# Designing an antibody Fv against a Marispirochaeta coiled coil domain-containing protein

Target sequence: MKEEDKEKLKSNINSTIDKVDAKLEELKARRKELSGEIRRQIDTRIAELEKKRKELVAQSSEFGKSAGEAARDLSEGLKSALKDLEAGVSAAWKEFRKH

Starting Fv, numbered sequentially within VH and within VL: VH: QVQLQQSGADLVRPGASVKLSCTASGFTSTSPFMHWVKQRPEQGLEWIGRINPERGRAKYAPKFQDKATLTADTSSNTAYLQLSSLTSEDTAVYYCGRPLDEPSWGQGTTLTVSS VL: DIVMTQSQKLMSTSVGDRVSITCKASQIVDESVAWYQQKPGQSPKPLIYLALFRHTGVPDRFTGSGSGTDFTLTINNVQSDDLADYFCLQIYTDPHTFGAGTKLELK

Computed backbone of the complex, before any changes:
Amino acid sequence: MKEEDKEKLKSNINSTIDKVDAKLEELKARRKELSGEIRRQIDTRIAELEKKRKELVAQSSEFGKSAGEAARDLSEGLKSALKDLEAGVSAAWKEFRKH
Amino acid sequence: QVQLQQSGADLVRPGASVKLSCTASGFTSTSPFMHWVKQRPEQGLEWIGRINPERGRAKYAPKFQDKATLTADTSSNTAYLQLSSLTSEDTAVYYCGRPLDEPSWGQGTTLTVSS
Amino acid sequence: DIVMTQSQKLMSTSVGDRVSITCKASQIVDESVAWYQQKPGQSPKPLIYLALFRHTGVPDRFTGSGSGTDFTLTINNVQSDDLADYFCLQIYTDPHTFGAGTKLELK
């Protein structure tokens, strides 16, 4: 991988982490008003997302030792996990408001 | 509770730079960010941007991209707003804080840019 | 940028009245709206987060409502201490944007 391509991938990974951090701030606030099993399910998803985030941060620090494909795959997994969490929180929030 | 203490009022000349500070004390929220806003009487409140102190990474509103620099020192729980190439348009009250927390904002720092 | 429009710049009221302050987003922002109170010489104080929920210590005569694009802050049984400027804020997307404010004054 060319040095220019490594810098672009590193920049994209950092942008992804920044987006996740911003969305987590909002999602954690929404989840504070949830309770019971719904809140526990959301907390589990948040913990899984934070684990993936931690792994991606570690891969980003080790860039040049690990294959860029591994870091790219973690980045795509983190984006997918965030999307699933957003959908889950939105659905839980709509159900909360009905009652 | 989190308390936010901002640096004191400042009077500076056009063309200079200034660095405003915001120190958090007490238990912090789960939010990883410190936000900055600008308030002028006729233009209201404007979001400057946010910084994640642990990562040292900031995001800026486009209007402030070339005006503001956000930094932080985790050892002192202090965030900084640096404003460059000051003009009279930078005369304002500046707040640090977290929109979803209680309290949301510090007491504000008045900056006056005057020749 | 999402424009947050508070169409009422000034509202006159009396103690004991019910007042509704509106805020309209130029795009859908779900429930990602906050409301603030500001008195002269003070920093903005948080009232409502996520369109609906009162911050700690906010009297229950303050209620927030709305979702999507249309949001309302309602003050029941207005007190003289409630005379202030009121701002909405969207945090749905960057840049975060504020309404221009609604001043509540005594008749």

All structures and outcomes here are computed predictions, which real binding may not follow.

## Step 1

Changing VH Thr30 to His, Asn52 to Leu and Arg57 to Thr ranks far lower than the starting design, which remains the incumbent. The variant cannot be placed reliably on the target. In the incumbent, Thr30 only grazes target Lys28, but in CDR-H2 Asn52 hydrogen-bonds to target Asp21 and Arg57 forms a salt bridge with target Asp18. Removing these partners for acidic residues may explain the drop.

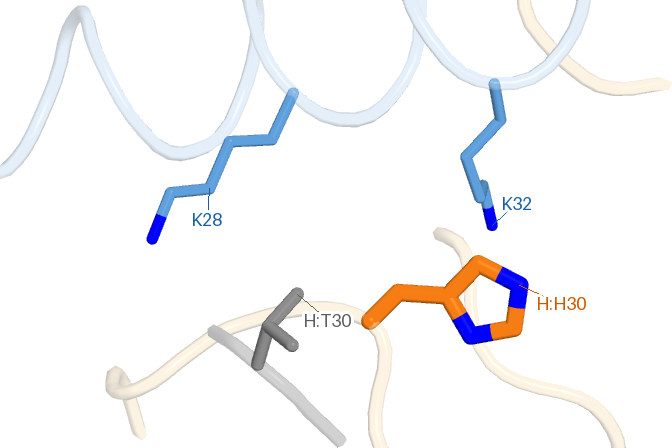
VH Thr30 to His, overlaid on the earlier pose near target Lys28 and Lys32, with the old side chain gray, the new one orange and target residues blue. Here and below, any dashes link polar atoms that lie close in one sampled model; the text follows the consensus of the predictions, so the two can differ.

## Step 2

The single edit VH Arg55 to Lys comes out far behind in the prediction, with no dependable pose. The incumbent's arginine hydrogen-bonds to target Asn14, rests against Ile17 and pairs with Asp18, despite the like charge of target Arg53 nearby. Lysine keeps the charge, so charge alone appears insufficient here.

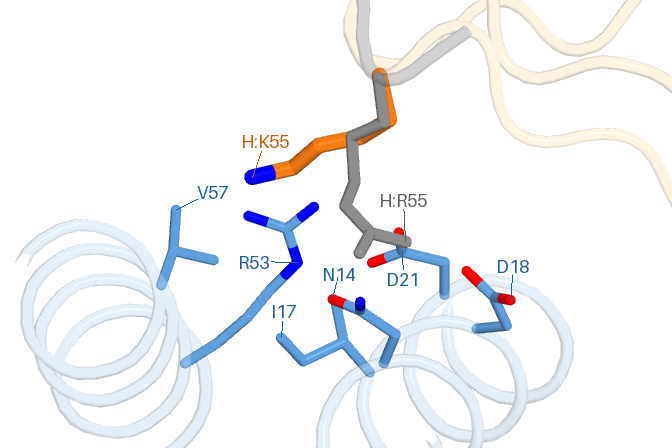
VH Arg55 to Lys, overlaid on the earlier pose near target Asn14, Ile17, Asp18 and Arg53.

## Step 3

With VH Arg57 to Asn, VL Phe53 to Trp and VL Ile91 to Leu, the design ranks lower, and its placement is uncertain. Asparagine cannot reproduce the salt bridge to target Asp18. Tryptophan may be too bulky where Phe53, in CDR-L2, fits against target Glu33, Trp93 and Phe96. Ile91 has no steady contact to lose.

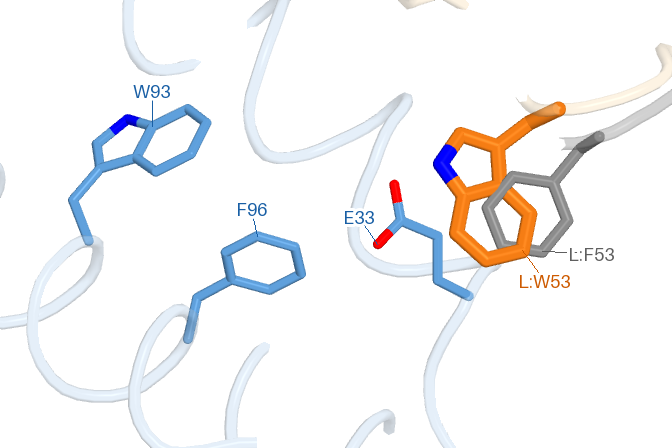
VL Phe53 to Trp beside target Glu33, Trp93 and Phe96.

## Step 4

Combining VH Pro32 to Asn, VL Tyr49 to His and VL Phe53 to Val ranks far lower, again without a trustworthy pose. Pro32 only brushes the target, but the framework residue Tyr49 hydrogen-bonds to target Glu33. Shortening it and Phe53 together plausibly leaves Glu33 and the neighbouring aromatic patch poorly covered.

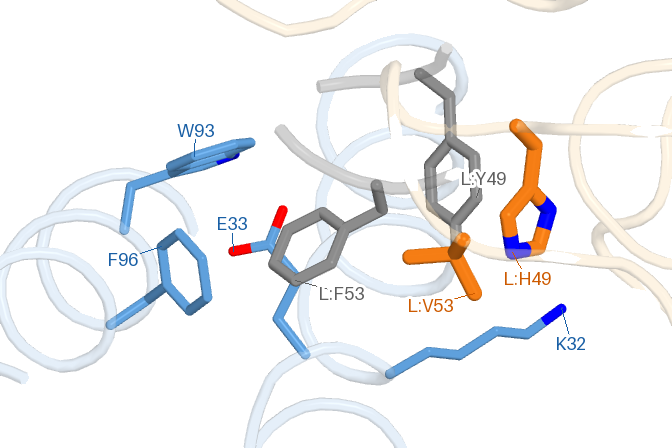
VL Tyr49 to His and Phe53 to Val near target Lys32, Glu33, Trp93 and Phe96.

## Step 5

VH Pro53 to Leu, Arg55 to Thr and Arg57 to Ser together come out behind in the prediction. Threonine and serine reach target Asp18 through hydrogen bonds in place of salt bridges, while position 53 stays out of contact. VH Glu54 gains a salt bridge to target Arg53, but VL Tyr49 loses Glu33 and VH Phe33 loses Glu25. The gains apparently do not cover the losses.

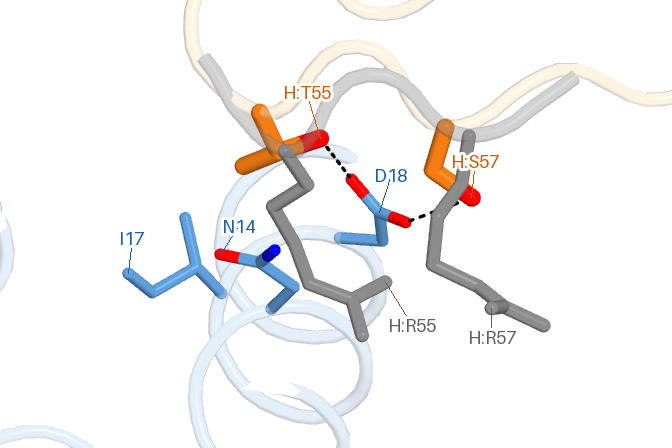
VH Arg55 to Thr and Arg57 to Ser near target Asn14, Ile17 and Asp18, with the old binder overlaid on the new pose.

## Step 6

A variant carrying VH Arg55 to Asn, VH Leu100 to Ile and VL Ile91 to Arg ranks far lower and finds no reliable placement. Asparagine may cover target Ile17 poorly, and isoleucine reshapes the CDR-H3 residue that lies against target Glu25. CDR-L3 also acquires a charge, so the cause cannot be singled out.

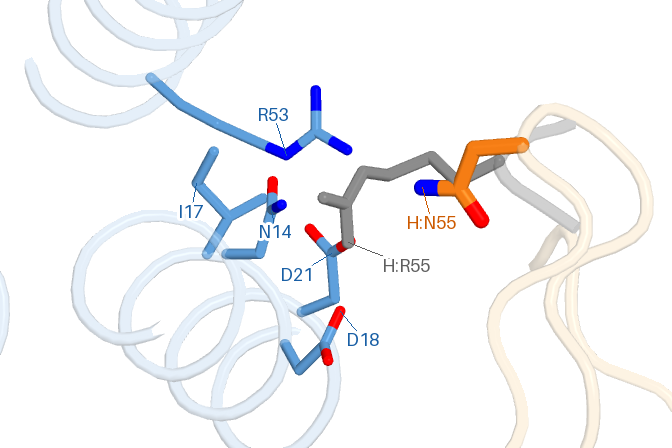
VH Arg55 to Asn, overlaid on the earlier pose near target Asn14, Ile17 and Asp18.

## Step 7

On its own, VH Pro99 to Val ranks higher and becomes the incumbent. Neither side chain steadily touches the target, so the effect is probably indirect: releasing proline's backbone constraint may let CDR-H3 settle differently. VH Leu100 now reaches target Glu26, VH Glu54 pairs with target Arg53, and VL Glu31 leans against target Arg97, although VH Arg57 leaves Asn14.

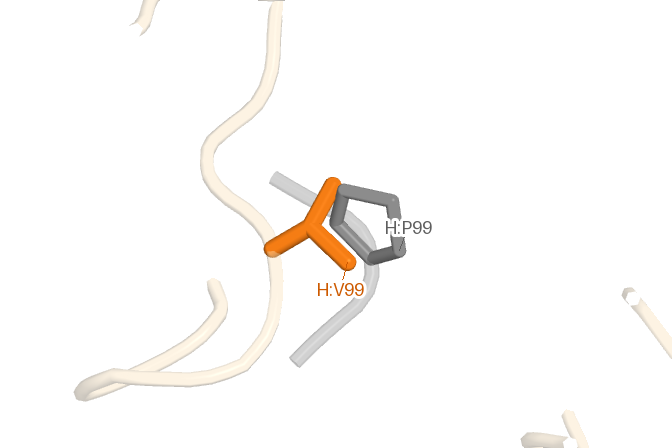
VH Pro99 to Val, with no target residue close enough to draw.

## Step 8

VL Ile91 to Val ranks level with the incumbent, which is kept. Neither residue engages the target. Elsewhere, VH Arg57 regains target Asn14 while VL Ser67 loses a hydrogen bond to target Arg97.

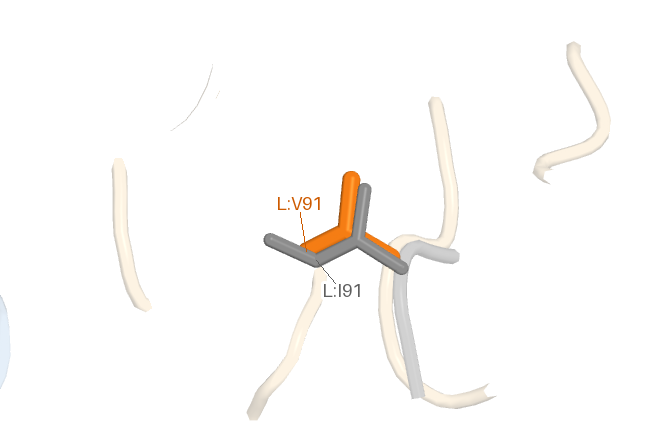
VL Ile91 to Val, with no target residue within drawing range.

## Step 9

The set VH Arg55 to Ile, VL Glu31 to Asp and VL Ile91 to Thr comes out ahead in the prediction, and all three edits are carried forward. Ile55 trades arginine's polar bonds for a snug fit against target Asn14, Ile17 and Asp18, and removes the positive charge beside target Arg53. In CDR-L1, the shorter Asp31 keeps the salt bridges to target Arg30 and Arg97 and adds a hydrogen bond to Trp93. Thr91 makes no steady contact. Either interface edit could contribute, but neither is isolated.

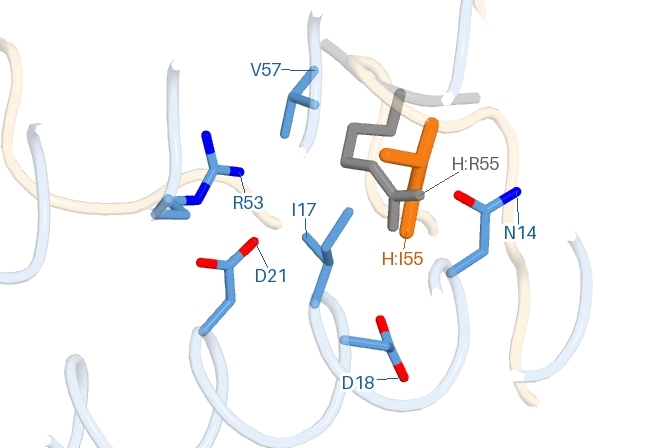
VH Arg55 to Ile among target Asn14, Ile17, Asp18, Arg53 and Val57.

## Step 10

Changing VH Glu102 to Pro, VL Asp31 to Glu and VL Ser32 to Gly ranks lower. Glu31 retains the salt bridges but not the hydrogen bond to target Trp93. Light touches on target Lys32 and Arg30, from Glu102 and Ser32 respectively, disappear, and VL Tyr49 also leaves Lys32. These small losses may add up.

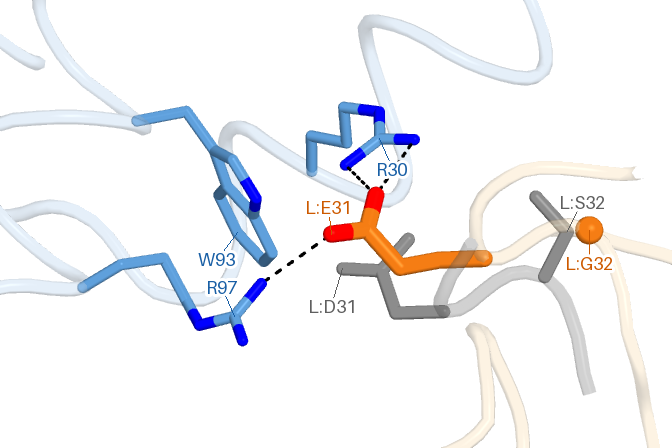
VL Asp31 to Glu and Ser32 to Gly near target Arg30, Trp93 and Arg97.

## Step 11

VH Ile55 to Arg, VH Pro103 to Asp and VL Asp31 to Glu leave the ranking about unchanged, so the incumbent stays. Arg55 recovers its polar bonds, but VH Glu54 loses target Arg53 and Glu31 misses Trp93. Asp103 has no steady contact, while VH Phe33 and Leu100 gain packing. With two edits from step 9 reversed at no clear cost, neither looks indispensable.

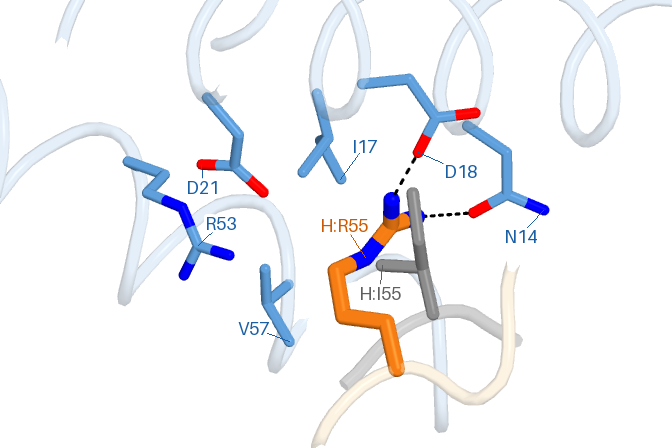
VH Ile55 to Arg near target Asn14, Ile17, Asp18 and Arg53.

## Step 12

The prediction puts VH Pro53 to Leu, VH Arg57 to Ser and VL Asp31 to Glu about even with the incumbent, and they are not kept. Leu53 stays off the target. Ser57 scarcely reaches target Asp18, but VH Arg50 gains a salt bridge there, perhaps compensating. Glu31 holds only target Arg30, and CDR-L2 slips from target Trp93 and Phe96, losses the ranking does not reflect.

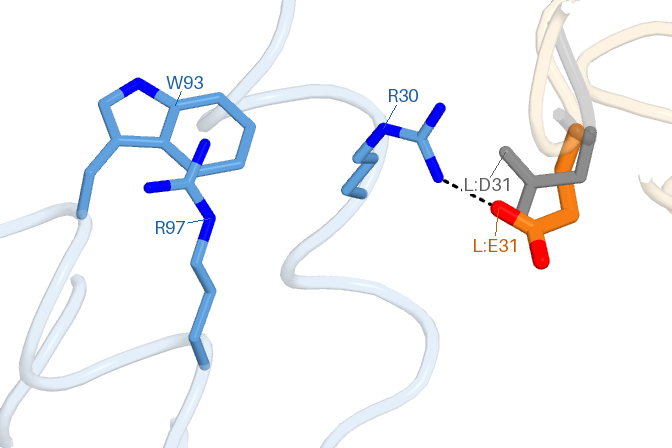
VL Asp31 to Glu beside target Arg30, Trp93 and Arg97.

## Step 13

With VH Pro53 to Thr, VH Arg57 to Tyr and VL Asp94 to Leu, the design ranks higher and replaces the incumbent. Arg57 touches target Ser15 and Asp18, whereas the broad tyrosine ring extends to Asn14 as well, and VH Arg50 supplies a salt bridge to Asp18. This division of packing and charge is a plausible cause. Thr53 and Leu94 make no steady contact but could contribute indirectly.

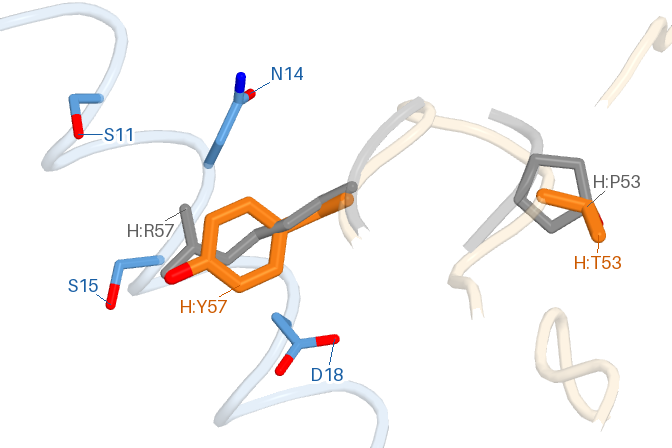
VH Arg57 to Tyr and Pro53 to Thr near target Ser11, Asn14, Ser15 and Asp18.

## Step 14

VH Tyr57 to Ile, VH Leu100 to Phe and VL Ser32 to Arg come out neither ahead nor behind, leaving the incumbent in place. Ile57 gives up target Ser15, and Phe100 meets Glu25 as leucine does. Arg32 gains a salt bridge to target Glu26 but replaces a hydrogen bond to target Arg30 with a like-charge encounter, so its effects may cancel.

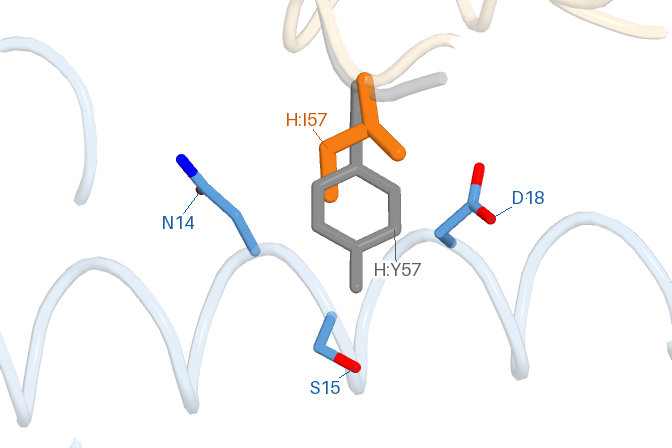
VH Tyr57 to Ile against target Asn14, Ser15 and Asp18.

## Step 15

Combining VH Phe33 to Arg, VH Ile55 to His and VL Asp31 to Glu ranks far lower. Arg33, in CDR-H1, gains salt bridges to target Asp18 and Glu25, yet neighbouring VH Ser31 and Pro32 lose packing. His55 keeps target Val57 but loses Asn14 and Ile17, and Glu31 loses Trp93 and Arg97. Because Glu31 also occurs in designs that rank level, the VH edits are the likelier cause.

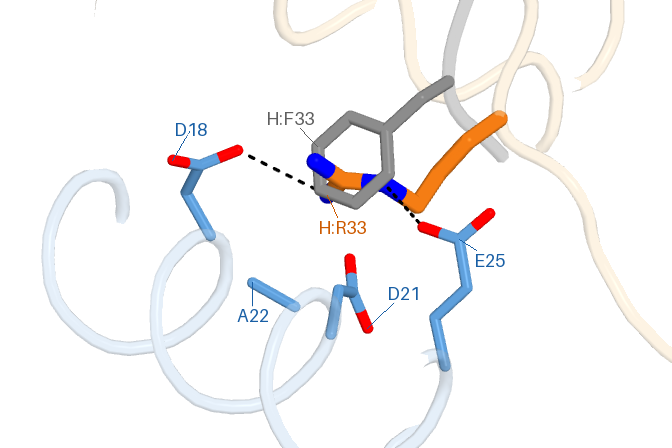
VH Phe33 to Arg facing target Asp18, Asp21, Ala22 and Glu25.

## Step 16

A variant with VH Pro32 to Leu, VH Asp101 to Phe and VL Leu52 to Ile ranks about the same and is set aside. Leu32 preserves the contact with target Asp21. Phe101 exchanges a salt bridge to target Lys32 for packing along Glu25, Lys28 and Ala29, while Ile52 loses target Arg97. Gains and losses seem to balance.

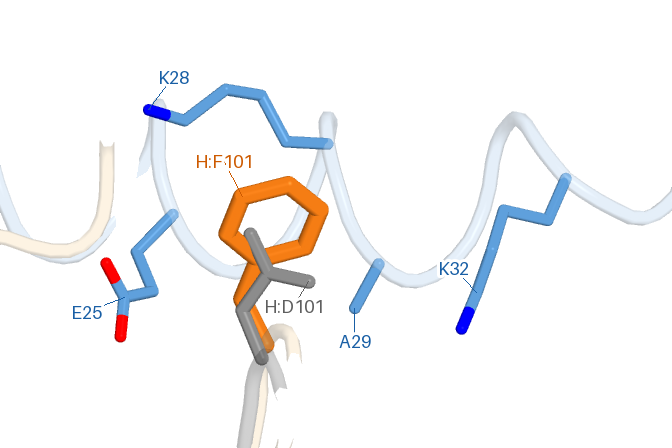
VH Asp101 to Phe near target Glu25, Lys28, Ala29 and Lys32.

## Step 17

VH Glu54 to Asp, VH Lys59 to Pro and VL Phe53 to Ile rank level with the incumbent, which stays. Asp54 still pairs with target Arg53, but Pro59 forfeits the salt bridge to Asp18, and Ile53 keeps Glu33 while losing Trp93 and Phe96. New packing on target Ala29 may compensate, though the contacts do not fully explain the tie.

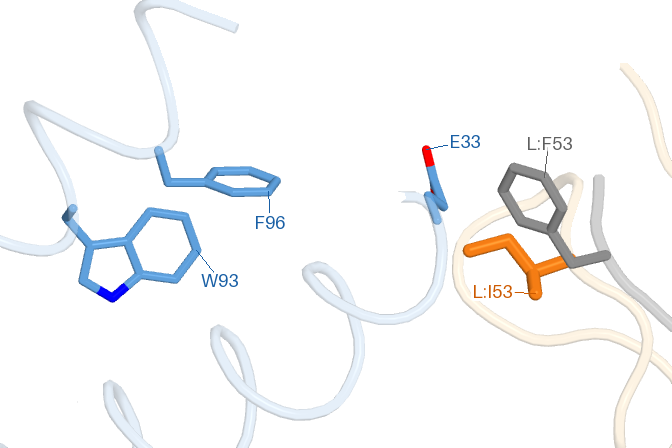
VL Phe53 to Ile beside target Glu33, Trp93 and Phe96.

## The final design

The best design is the one from step 13, which ranks far higher than the start and has a confidently predicted interface. It carries VH Thr53, Ile55, Tyr57 and Val99, with VL Asp31, Thr91 and Leu94.

Final sequence: VH: QVQLQQSGADLVRPGASVKLSCTASGFTSTSPFMHWVKQRPEQGLEWIGRINTEIGYAKYAPKFQDKATLTADTSSNTAYLQLSSLTSEDTAVYYCGRVLDEPSWGQGTTLTVSS VL: DIVMTQSQKLMSTSVGDRVSITCKASQIVDDSVAWYQQKPGQSPKPLIYLALFRHTGVPDRFTGSGSGTDFTLTINNVQSDDLADYFCLQTYTLPHTFGAGTKLELK

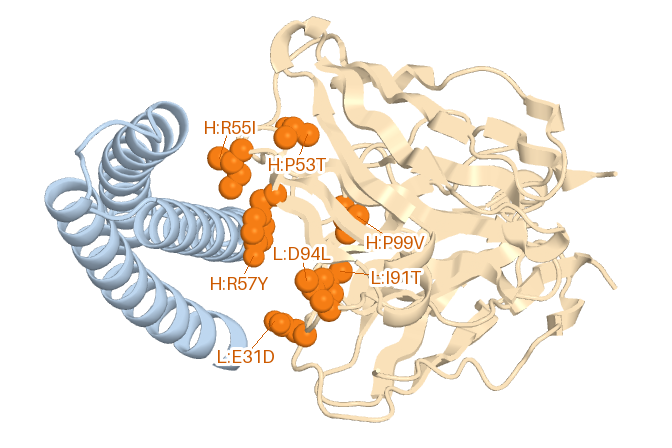
The final complex, with the target pale blue, the binder pale orange and side chains that differ from the start as orange spheres.

## What this target wants

Along the target helix from Asn14 to Glu25, the predictions favor close packing backed by polar partners. VH Phe33, Ile55 and Tyr57 provide the packing, Arg50 and Lys59 pair with target Asp18, and Asn52 and Ser31 hydrogen-bond to target Asp21 and Glu25. Position 55 also accepts arginine, and position 57 tolerates smaller residues in some combinations.

The target's basic residues are met by acids: VH Glu54 at Arg53, VH Asp101 and Glu102 at Lys32, and VL Asp31 at Arg30 and Arg97. Aspartate at VL 31 also reaches target Trp93, though glutamate can rank level. VL Tyr49, Leu50 and Phe53 cover the patch formed by target Glu33, Trp93 and Phe96, with some room for substitution at 53. Behind the interface, valine is favored over proline at VH 99, the only gain traced to a single edit.

The predictions argue most directly against lysine at VH 55. Asparagine, threonine or histidine there, arginine at VH 33, and shortening VL 49 and 53 together also warrant caution, although each appears only alongside other edits. Extra salt bridges do not guarantee a higher rank, particularly when nearby packing is lost.